Researcher: The target is an archaeal SUF system NifU family Fe-S cluster assembly protein: MNQETHPSLVNPLILKNQIGEDLSETEEIYKENIIDHYKHPHNKGEIEHTTSHRELNTSCGDELTIYLNINNNIIENISFTGHGCAISQASVSMLTDKLKGMSVEQAQQISQEDILNLLGIPISYVRMKCALLSLKTVQGALC
The starting binder is a nanobody, numbered sequentially along its chain: QVQLQESGGGLVQPGGSLRLSCAASGTLVRDVSMGWYRQAPGKERELVASIAFADITDYAESVEGRFTISRDNVKNTLYLQMNSLKPEDTAMYYCRDITSGSWGQGTQVTVSS

A model of the two together, with the target as the first chain:
């Protein structure tokens, strides 16, 4: 599968295959939020930063780099670059919004379950590494 | 246009308790990192407690075990429960939306015998 598909050229059928079908009413709201973050990512691009870290997900070919601007142990700004499926890109777009204003110690306490709750839809076993790439990349940037 | 309004300060004896409230508008307290800061006369403003994504909290060492930060997402209000108050806790207390950088006007807490 080509993980380098551009978000701005997203085919609705491709999105349906990546996210799945038969969602509850509540899960449909979360699906719409995922699609919005994929089409209109928050915090995408390189910023001035104190540290950065890159991860490659060999299972799906997704790639993320996180850029952190840390001052007095607070994440003052954060951004990402990279490419991947809707799940990985939406995950990092959402997570970077949440990290602004967190201390390093608070950010280090974020769990895999917190990421899955942030996405709000069921994530298949085969998509799990894509969903969690954002967390792995942030954790690497905080080491 | 985030607006933050603190209340609940006052005069209390050592060992007493107070609960501070911060009513928010223009932001949702559930969506951002929120914190309580304090400033004693002649000192720099310092972080006392914060609550962030996934309700992960952090506390200054001087208040840990005595203060509890929380939020009510329905009332859109941030709280600081302050127990076992000491004269050293005397300060102006400020609510902050850490994500946006917005500050409240402050509420005075005075701990004296």
């Amino acid at each position: 599968m080509n993980q380098e598909t551009h978000p701005s050229l997203v085919n609705p059928l491709i999105l349906k295959n990546q996210i799945g079908e038969d969602l509850s009413e509540t899960e449909e709201i979360y699906k719409e939020n995922i699609i919005d973050h994929y089409k209109h990512p928050h915090n995408k691009g390189e910023i001035e930063h104190t540290t950065s870290h890159r991860e490659l997900n060999t299972s799906c070919g997704d790639e993320l780099t996180i850029y952190l601007n840390i001052n007095n142990n607070i994440i003052e700004n954060i951004s990402f670059t990279g490419h991947g499926c809707a799940i990985s890109q939406a995950s990092v777009s959402m997570l970077t919004d949440k990290l602004k204003g967190m201390s390093v110690e608070q950010a280090q306490q974020i769990s895999q379950e917190d990421i899955l709750n942030l996405l709000g839809i069921p994530i298949s076993y085969v998509r799990m590494k894509c969903a969690l790439l954002s967390l792995k990349t942030v954790q690497g940037a905080l080491c | 246009q985030v607006q933050l309004q603190e209340s609940g300060g006052g005069l209390v004896q050592p060992g007493g308790s107070l609960r501070l409230s911060c009513a928010a508008s223009g932001t949702l307290v559930r969506d951002v990192s929120m914190g309580w800061y304090r400033q004693a006369p002649g000192k720099e403003r310092e972080l006392v407690a914060s609550i962030a994504f996934a309700d992960i909290t952090d506390y200054a060492e001087s208040v840990e075990g005595r203060f509890t930060i929380s939020r009510d997402n329905v009332k859109n209000t941030l709280y600081l429960q302050m127990n076992s108050l000491k004269p050293e806790d005397t300060a102006m207390y400020y609510c902050r939306d850490i994500t946006s950088g917005s500050w409240g006007q402050g509420t005075q807490v005075t701990v004296s015998s």
Where do they meet?

Modeller: The site spans target helices and the loop from Lys100 to Ser103. The binder's CDR2 faces Met102, Gln106 and Ile110, while CDR1 and CDR3 meet Lys100 and Gly101. All structures and outcomes here are computed, with effects drawn from comparing predicted interfaces rather than from measurement.

Researcher: The starting design is the incumbent. How does binder isoleucine 51 to phenylalanine rank against it?

Modeller: Far below in predicted binding. Ile51, in CDR2, only grazes target Gln106, yet the variant has no reliable pose. The lost contact explains little; perhaps isoleucine supports the loop's shape.

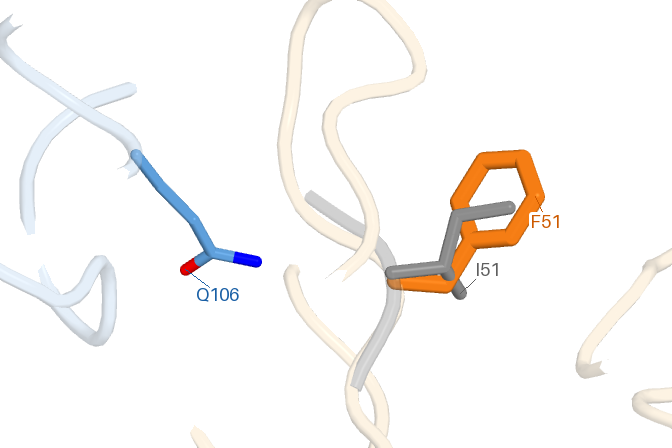
Isoleucine 51 to phenylalanine near target Gln106, with the old side chain gray, the new orange and target residues blue. In every panel, a dashed line is a polar contact in that particular model; only those that persist from model to model count as bonds in the text.

Researcher: Do phenylalanine 53 to proline and isoleucine 98 to glycine together enhance affinity?

Modeller: No, predicted affinity is greatly diminished. Phe53 in CDR2 lies against target Lys98, Met102, Ile110, Asp114 and Leu118, and the binder's Ile98 in CDR3 covers target Gly101. The variant finds no dependable placement. Both substitutions remove nonpolar surface and alter backbone flexibility, so either could be responsible.

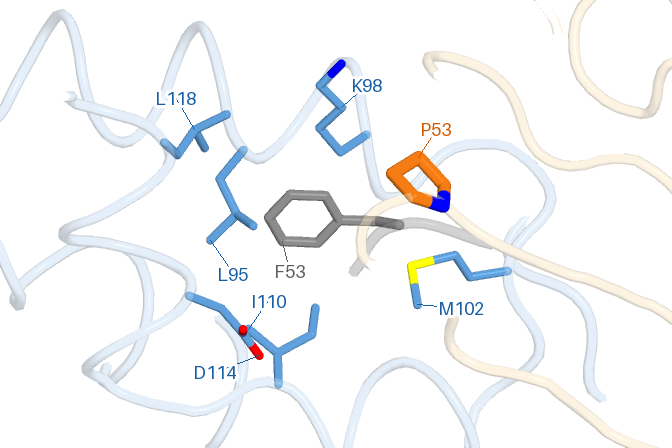
Phenylalanine 53 to proline, with target Lys98, Met102, Ile110, Asp114 and Leu118.

Researcher: Up, down or flat after threonine 57 to valine?

Modeller: Up, in the prediction, and this becomes the incumbent. Both side chains at this CDR2 position just brush target Gln106, so contacts do not explain the gain. Valine keeps threonine's branched shape without the hydroxyl, which may suit the local fold.

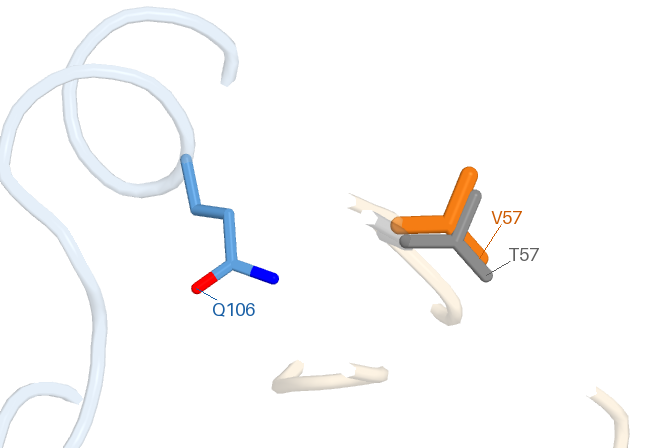
Threonine 57 to valine beside target Gln106.

Researcher: If the incumbent acquires isoleucine 56 to asparagine and threonine 99 to alanine, which way does binding move?

Modeller: Sharply downward, the prediction says. Ile56 in CDR2 rests against target Gln106, Gln109 and Ile110, with a backbone hydrogen bond to Gln106. Thr99 in CDR3 touches target Lys100 and hydrogen-bonds to its backbone. The variant cannot be placed with confidence. Asparagine is polar and alanine lacks a hydroxyl, but their effects are inseparable here.

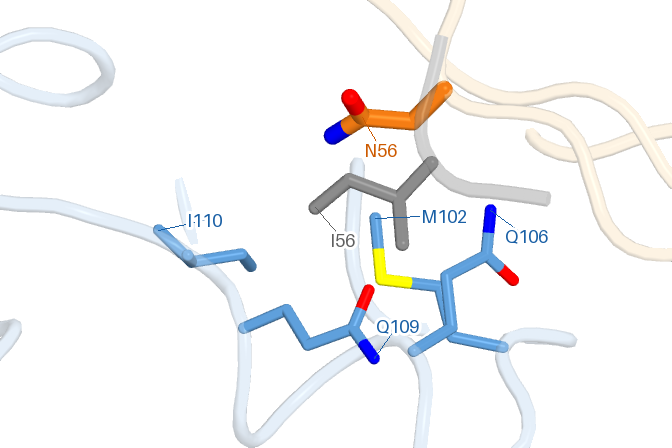
Isoleucine 56 to asparagine, with target Met102, Gln106, Gln109 and Ile110.

Researcher: Where does arginine 30 to valine, with isoleucine 98 to leucine, rank?

Modeller: Above the incumbent in predicted binding, so both carry forward. Binder position 30, in CDR1, makes no consistent target contact before or after. Leu98 covers target Gly101 as isoleucine does, and binder Ser33 gains a hydrogen bond to the target's Lys100 backbone. The loops may sit more snugly, though neither substitution can claim the credit alone.

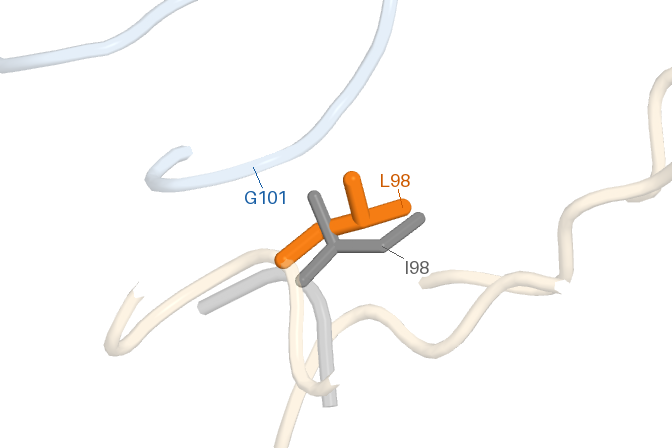
Isoleucine 98 to leucine beside target Gly101.

Researcher: Does serine 50 to threonine enhance affinity?

Modeller: No, modelled affinity falls steeply. Both residues hydrogen-bond from CDR2 to target Gln106, so that contact does not account for the drop. Threonine's extra methyl group may crowd a tight space.

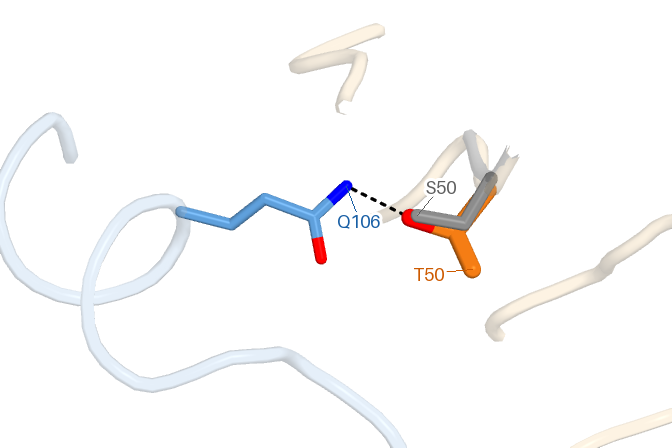
Serine 50 to threonine beside target Gln106.

Researcher: Leucine 98 to proline: up, down or flat?

Modeller: Far down, as computed. Leucine's contact with target Gly101 gives way to an uncertain pose. Glycine leaves the target backbone exposed, and proline probably covers it poorly while also constraining CDR3.

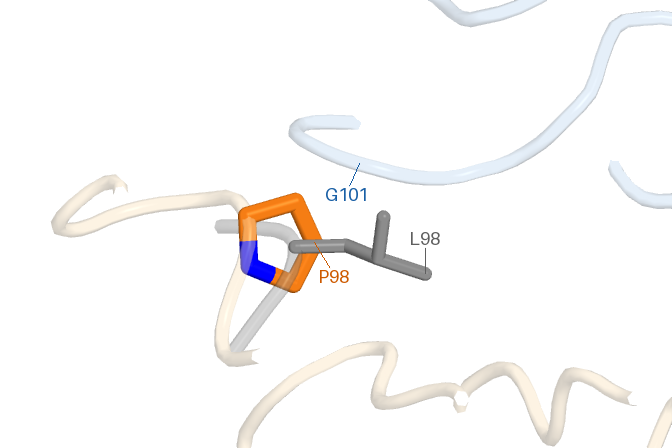
Leucine 98 to proline near target Gly101.

Researcher: Suppose the incumbent takes isoleucine 51 to glutamine. Where does binding go?

Modeller: Downward, by the prediction. The light touch on target Gln106 disappears and the pose shifts. Binder Ser33 loses target Lys100 and Gly101, and Ser50 loses its bond to Gln106, while binder Leu28 now meets target Ile29, Tyr30 and Asn33. Alongside the phenylalanine result, this suggests position 51 needs a nonpolar side chain of moderate size to hold CDR2 in place.

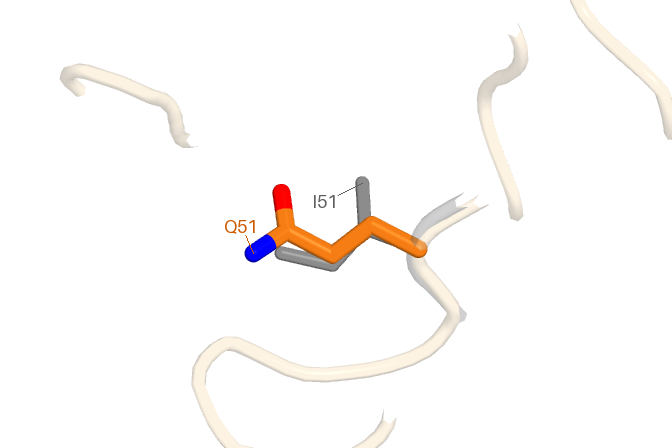
Isoleucine 51 to glutamine, with no target residue near enough to draw.

Researcher: How does leucine 98 to lysine rank?

Modeller: Far below the incumbent in modelled binding. Leucine sits against target Gly101, whereas lysine yields no trustworthy pose. Burying a charge there is probably costly, consistent with a preference for nonpolar cover.

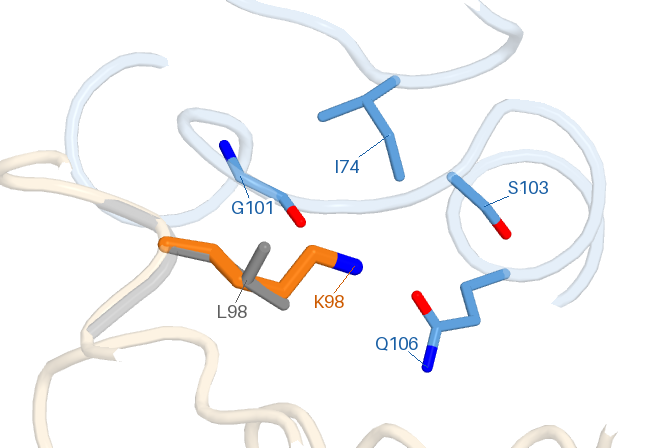
Leucine 98 to lysine, with target Ile74, Gly101, Ser103 and Gln106.

Researcher: Is affinity enhanced by threonine 99 to lysine?

Modeller: No, it is predicted to be much diminished. Threonine touches target Lys100 and bonds to its backbone; with lysine, the placement becomes unreliable. A short hydroxyl-bearing side chain likely fits that backbone, while lysine is long and brings positive charge beside another lysine.

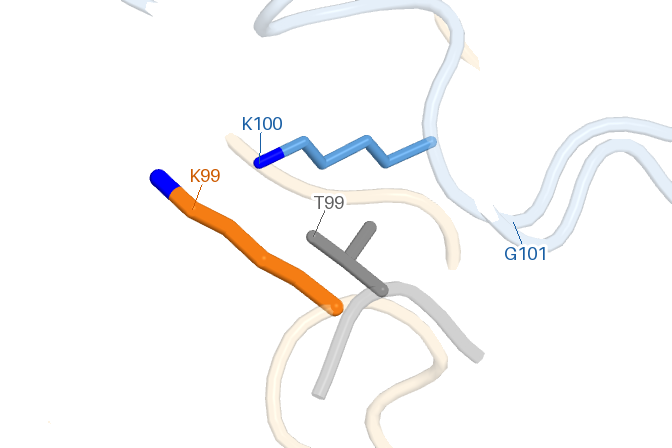
Threonine 99 to lysine, with target Lys100 and Gly101.

Researcher: Up, down or flat for serine 33 to asparagine plus alanine 52 to glycine?

Modeller: Up in predicted binding, making this the incumbent. Ser33 in CDR1 bonds to the target's Lys100 backbone and touches Gly101. Asn33 keeps both, adding a bond to the target's Lys98 backbone and contact with Met102. In CDR2, Ala52 touches Met102, whereas Gly52 only skims Gln106. Binder Thr99 also stops leaning on Lys100, though its hydrogen bond remains. An amide suits exposed backbone, and glycine may make room for it, but the pair is not separated.

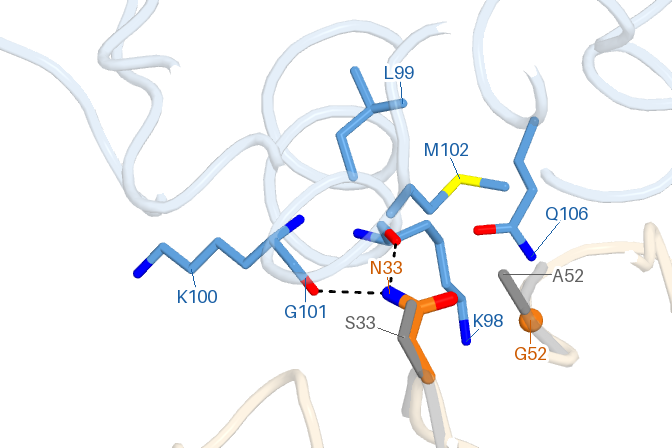
Serine 33 to asparagine and alanine 52 to glycine, with target Lys98 through Met102 and Gln106.

Researcher: With aspartate 31 to asparagine and valine 57 to tyrosine, which way would binding move?

Modeller: A long way downward, the model predicts. Asp31 in CDR1 makes slight contact with target Lys98, and Val57 with Gln106 and Gln109; the variant has no credible pose. Such light contacts explain little. Losing a negative charge near lysine could matter, as could adding a bulky ring.

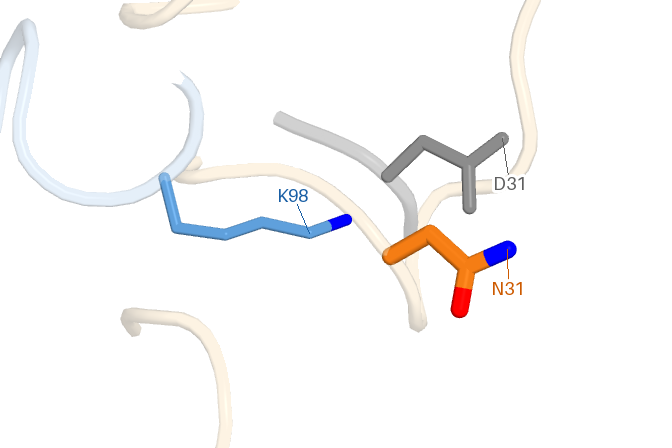
Aspartate 31 to asparagine near target Lys98.

Researcher: How does asparagine 33 to serine, with leucine 98 to isoleucine, rank?

Modeller: Far below the incumbent in predicted binding. Ser33 retains target Lys100 and Gly101 but loses the Lys98 backbone bond and the Met102 contact. Binder Ile98 still covers Gly101. Binder Asp58 loses a hydrogen bond to target Ser103, and two gains do not compensate: a salt bridge from binder Asp31 to target Lys98, and Phe53 reaching target Leu95. Both starting residues return while Gly52 stays, so perhaps nothing now fills the space over Met102.

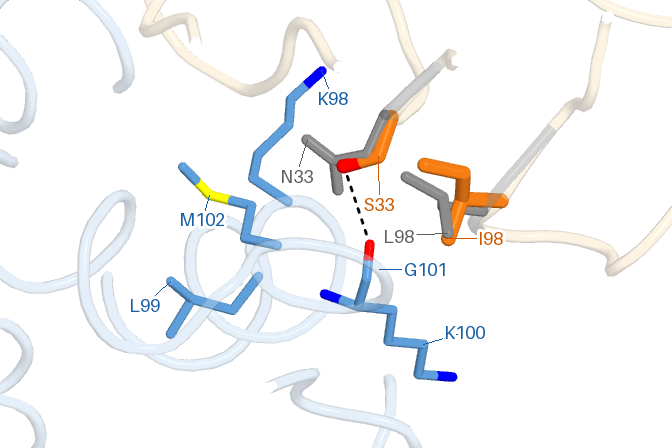
Asparagine 33 to serine and leucine 98 to isoleucine, with target Lys98 through Met102.

Researcher: Do serine 50 to alanine and phenylalanine 53 to tyrosine enhance affinity?

Modeller: No, computed affinity is heavily diminished. The incumbent has Ser50 bonded to target Gln106 and Phe53 nestled among Met102, Ile110, Leu118 and their neighbours; the variant has no convincing pose. Alanine removes a hydrogen-bonding hydroxyl, and tyrosine adds one to a largely nonpolar patch. Either might be the cause.

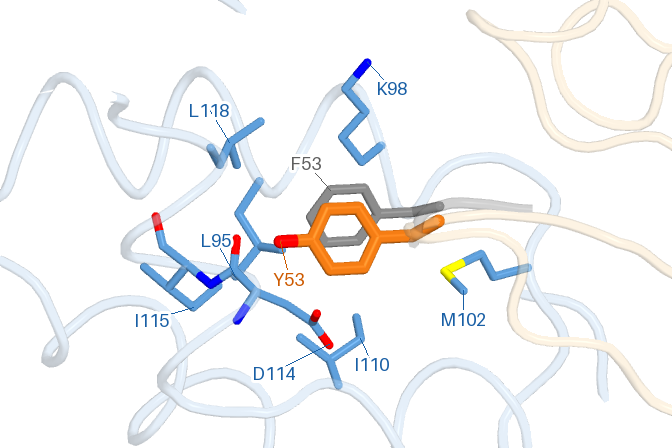
Phenylalanine 53 to tyrosine, with target Lys98, Met102, Ile110, Asp114 and Leu118.

Researcher: Isoleucine 56 to lysine with aspartate 58 to arginine: up, down or flat?

Modeller: Far down, as modelled. Ile56 lies along target Gln106, Gln109 and Ile110. Asp58, also in CDR2, bonds to target Ser103 and touches Gln106, close to the like-charged Glu105. The variant's placement is uncertain. Arginine could in principle pair with Glu105, but any benefit may be outweighed by losing the Ser103 bond or putting lysine against Ile110.

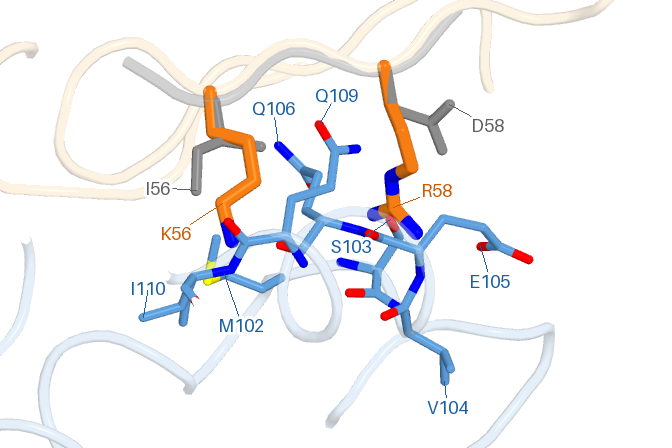
Isoleucine 56 to lysine and aspartate 58 to arginine, with target Ser103, Glu105, Gln106, Gln109 and Ile110.

Researcher: Which design is best overall?

Modeller: The one combining arginine 30 to valine, serine 33 to asparagine, alanine 52 to glycine, threonine 57 to valine and isoleucine 98 to leucine. Its predicted binding is far better than the starting design's, with a confidently modelled interface.
Its sequence is: QVQLQESGGGLVQPGGSLRLSCAASGTLVVDVNMGWYRQAPGKERELVASIGFADIVDYAESVEGRFTISRDNVKNTLYLQMNSLKPEDTAMYYCRDLTSGSWGQGTQVTVSS

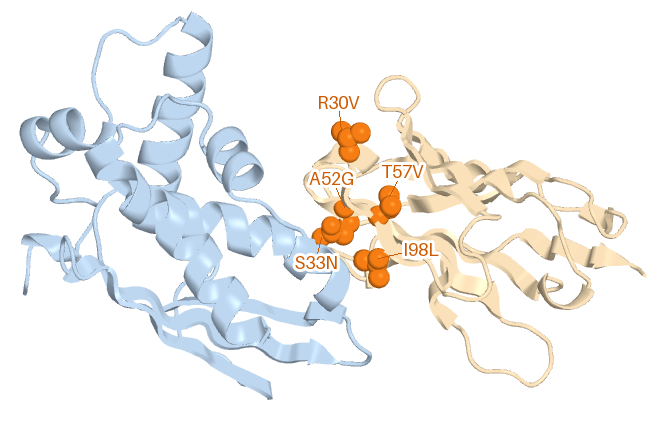
The final complex, target pale blue and binder pale orange, with side chains that differ from the start as orange spheres.

Researcher: What does this target want from a binder?

Modeller: The predictions favor nonpolar cover surrounded by short hydrogen-bonding side chains. Binder Phe53 fills the patch around target Met102, Ile110 and Leu118, Ile56 lies alongside, and Leu98 covers Gly101. Asn33, paired with Gly52, bonds to the target backbone at Lys98 and Lys100, and Thr99 also bonds at Lys100. Ser50 and Asp58 engage target Gln106 and Ser103, with Ile51 and Val57 apparently supporting CDR2.

The predictions disfavor threonine at binder position 50, phenylalanine or glutamine at 51, proline or lysine at 98, and lysine at 99. Replacing Phe53, Ile56 or Asp58 also looks risky, though that evidence comes only from paired substitutions.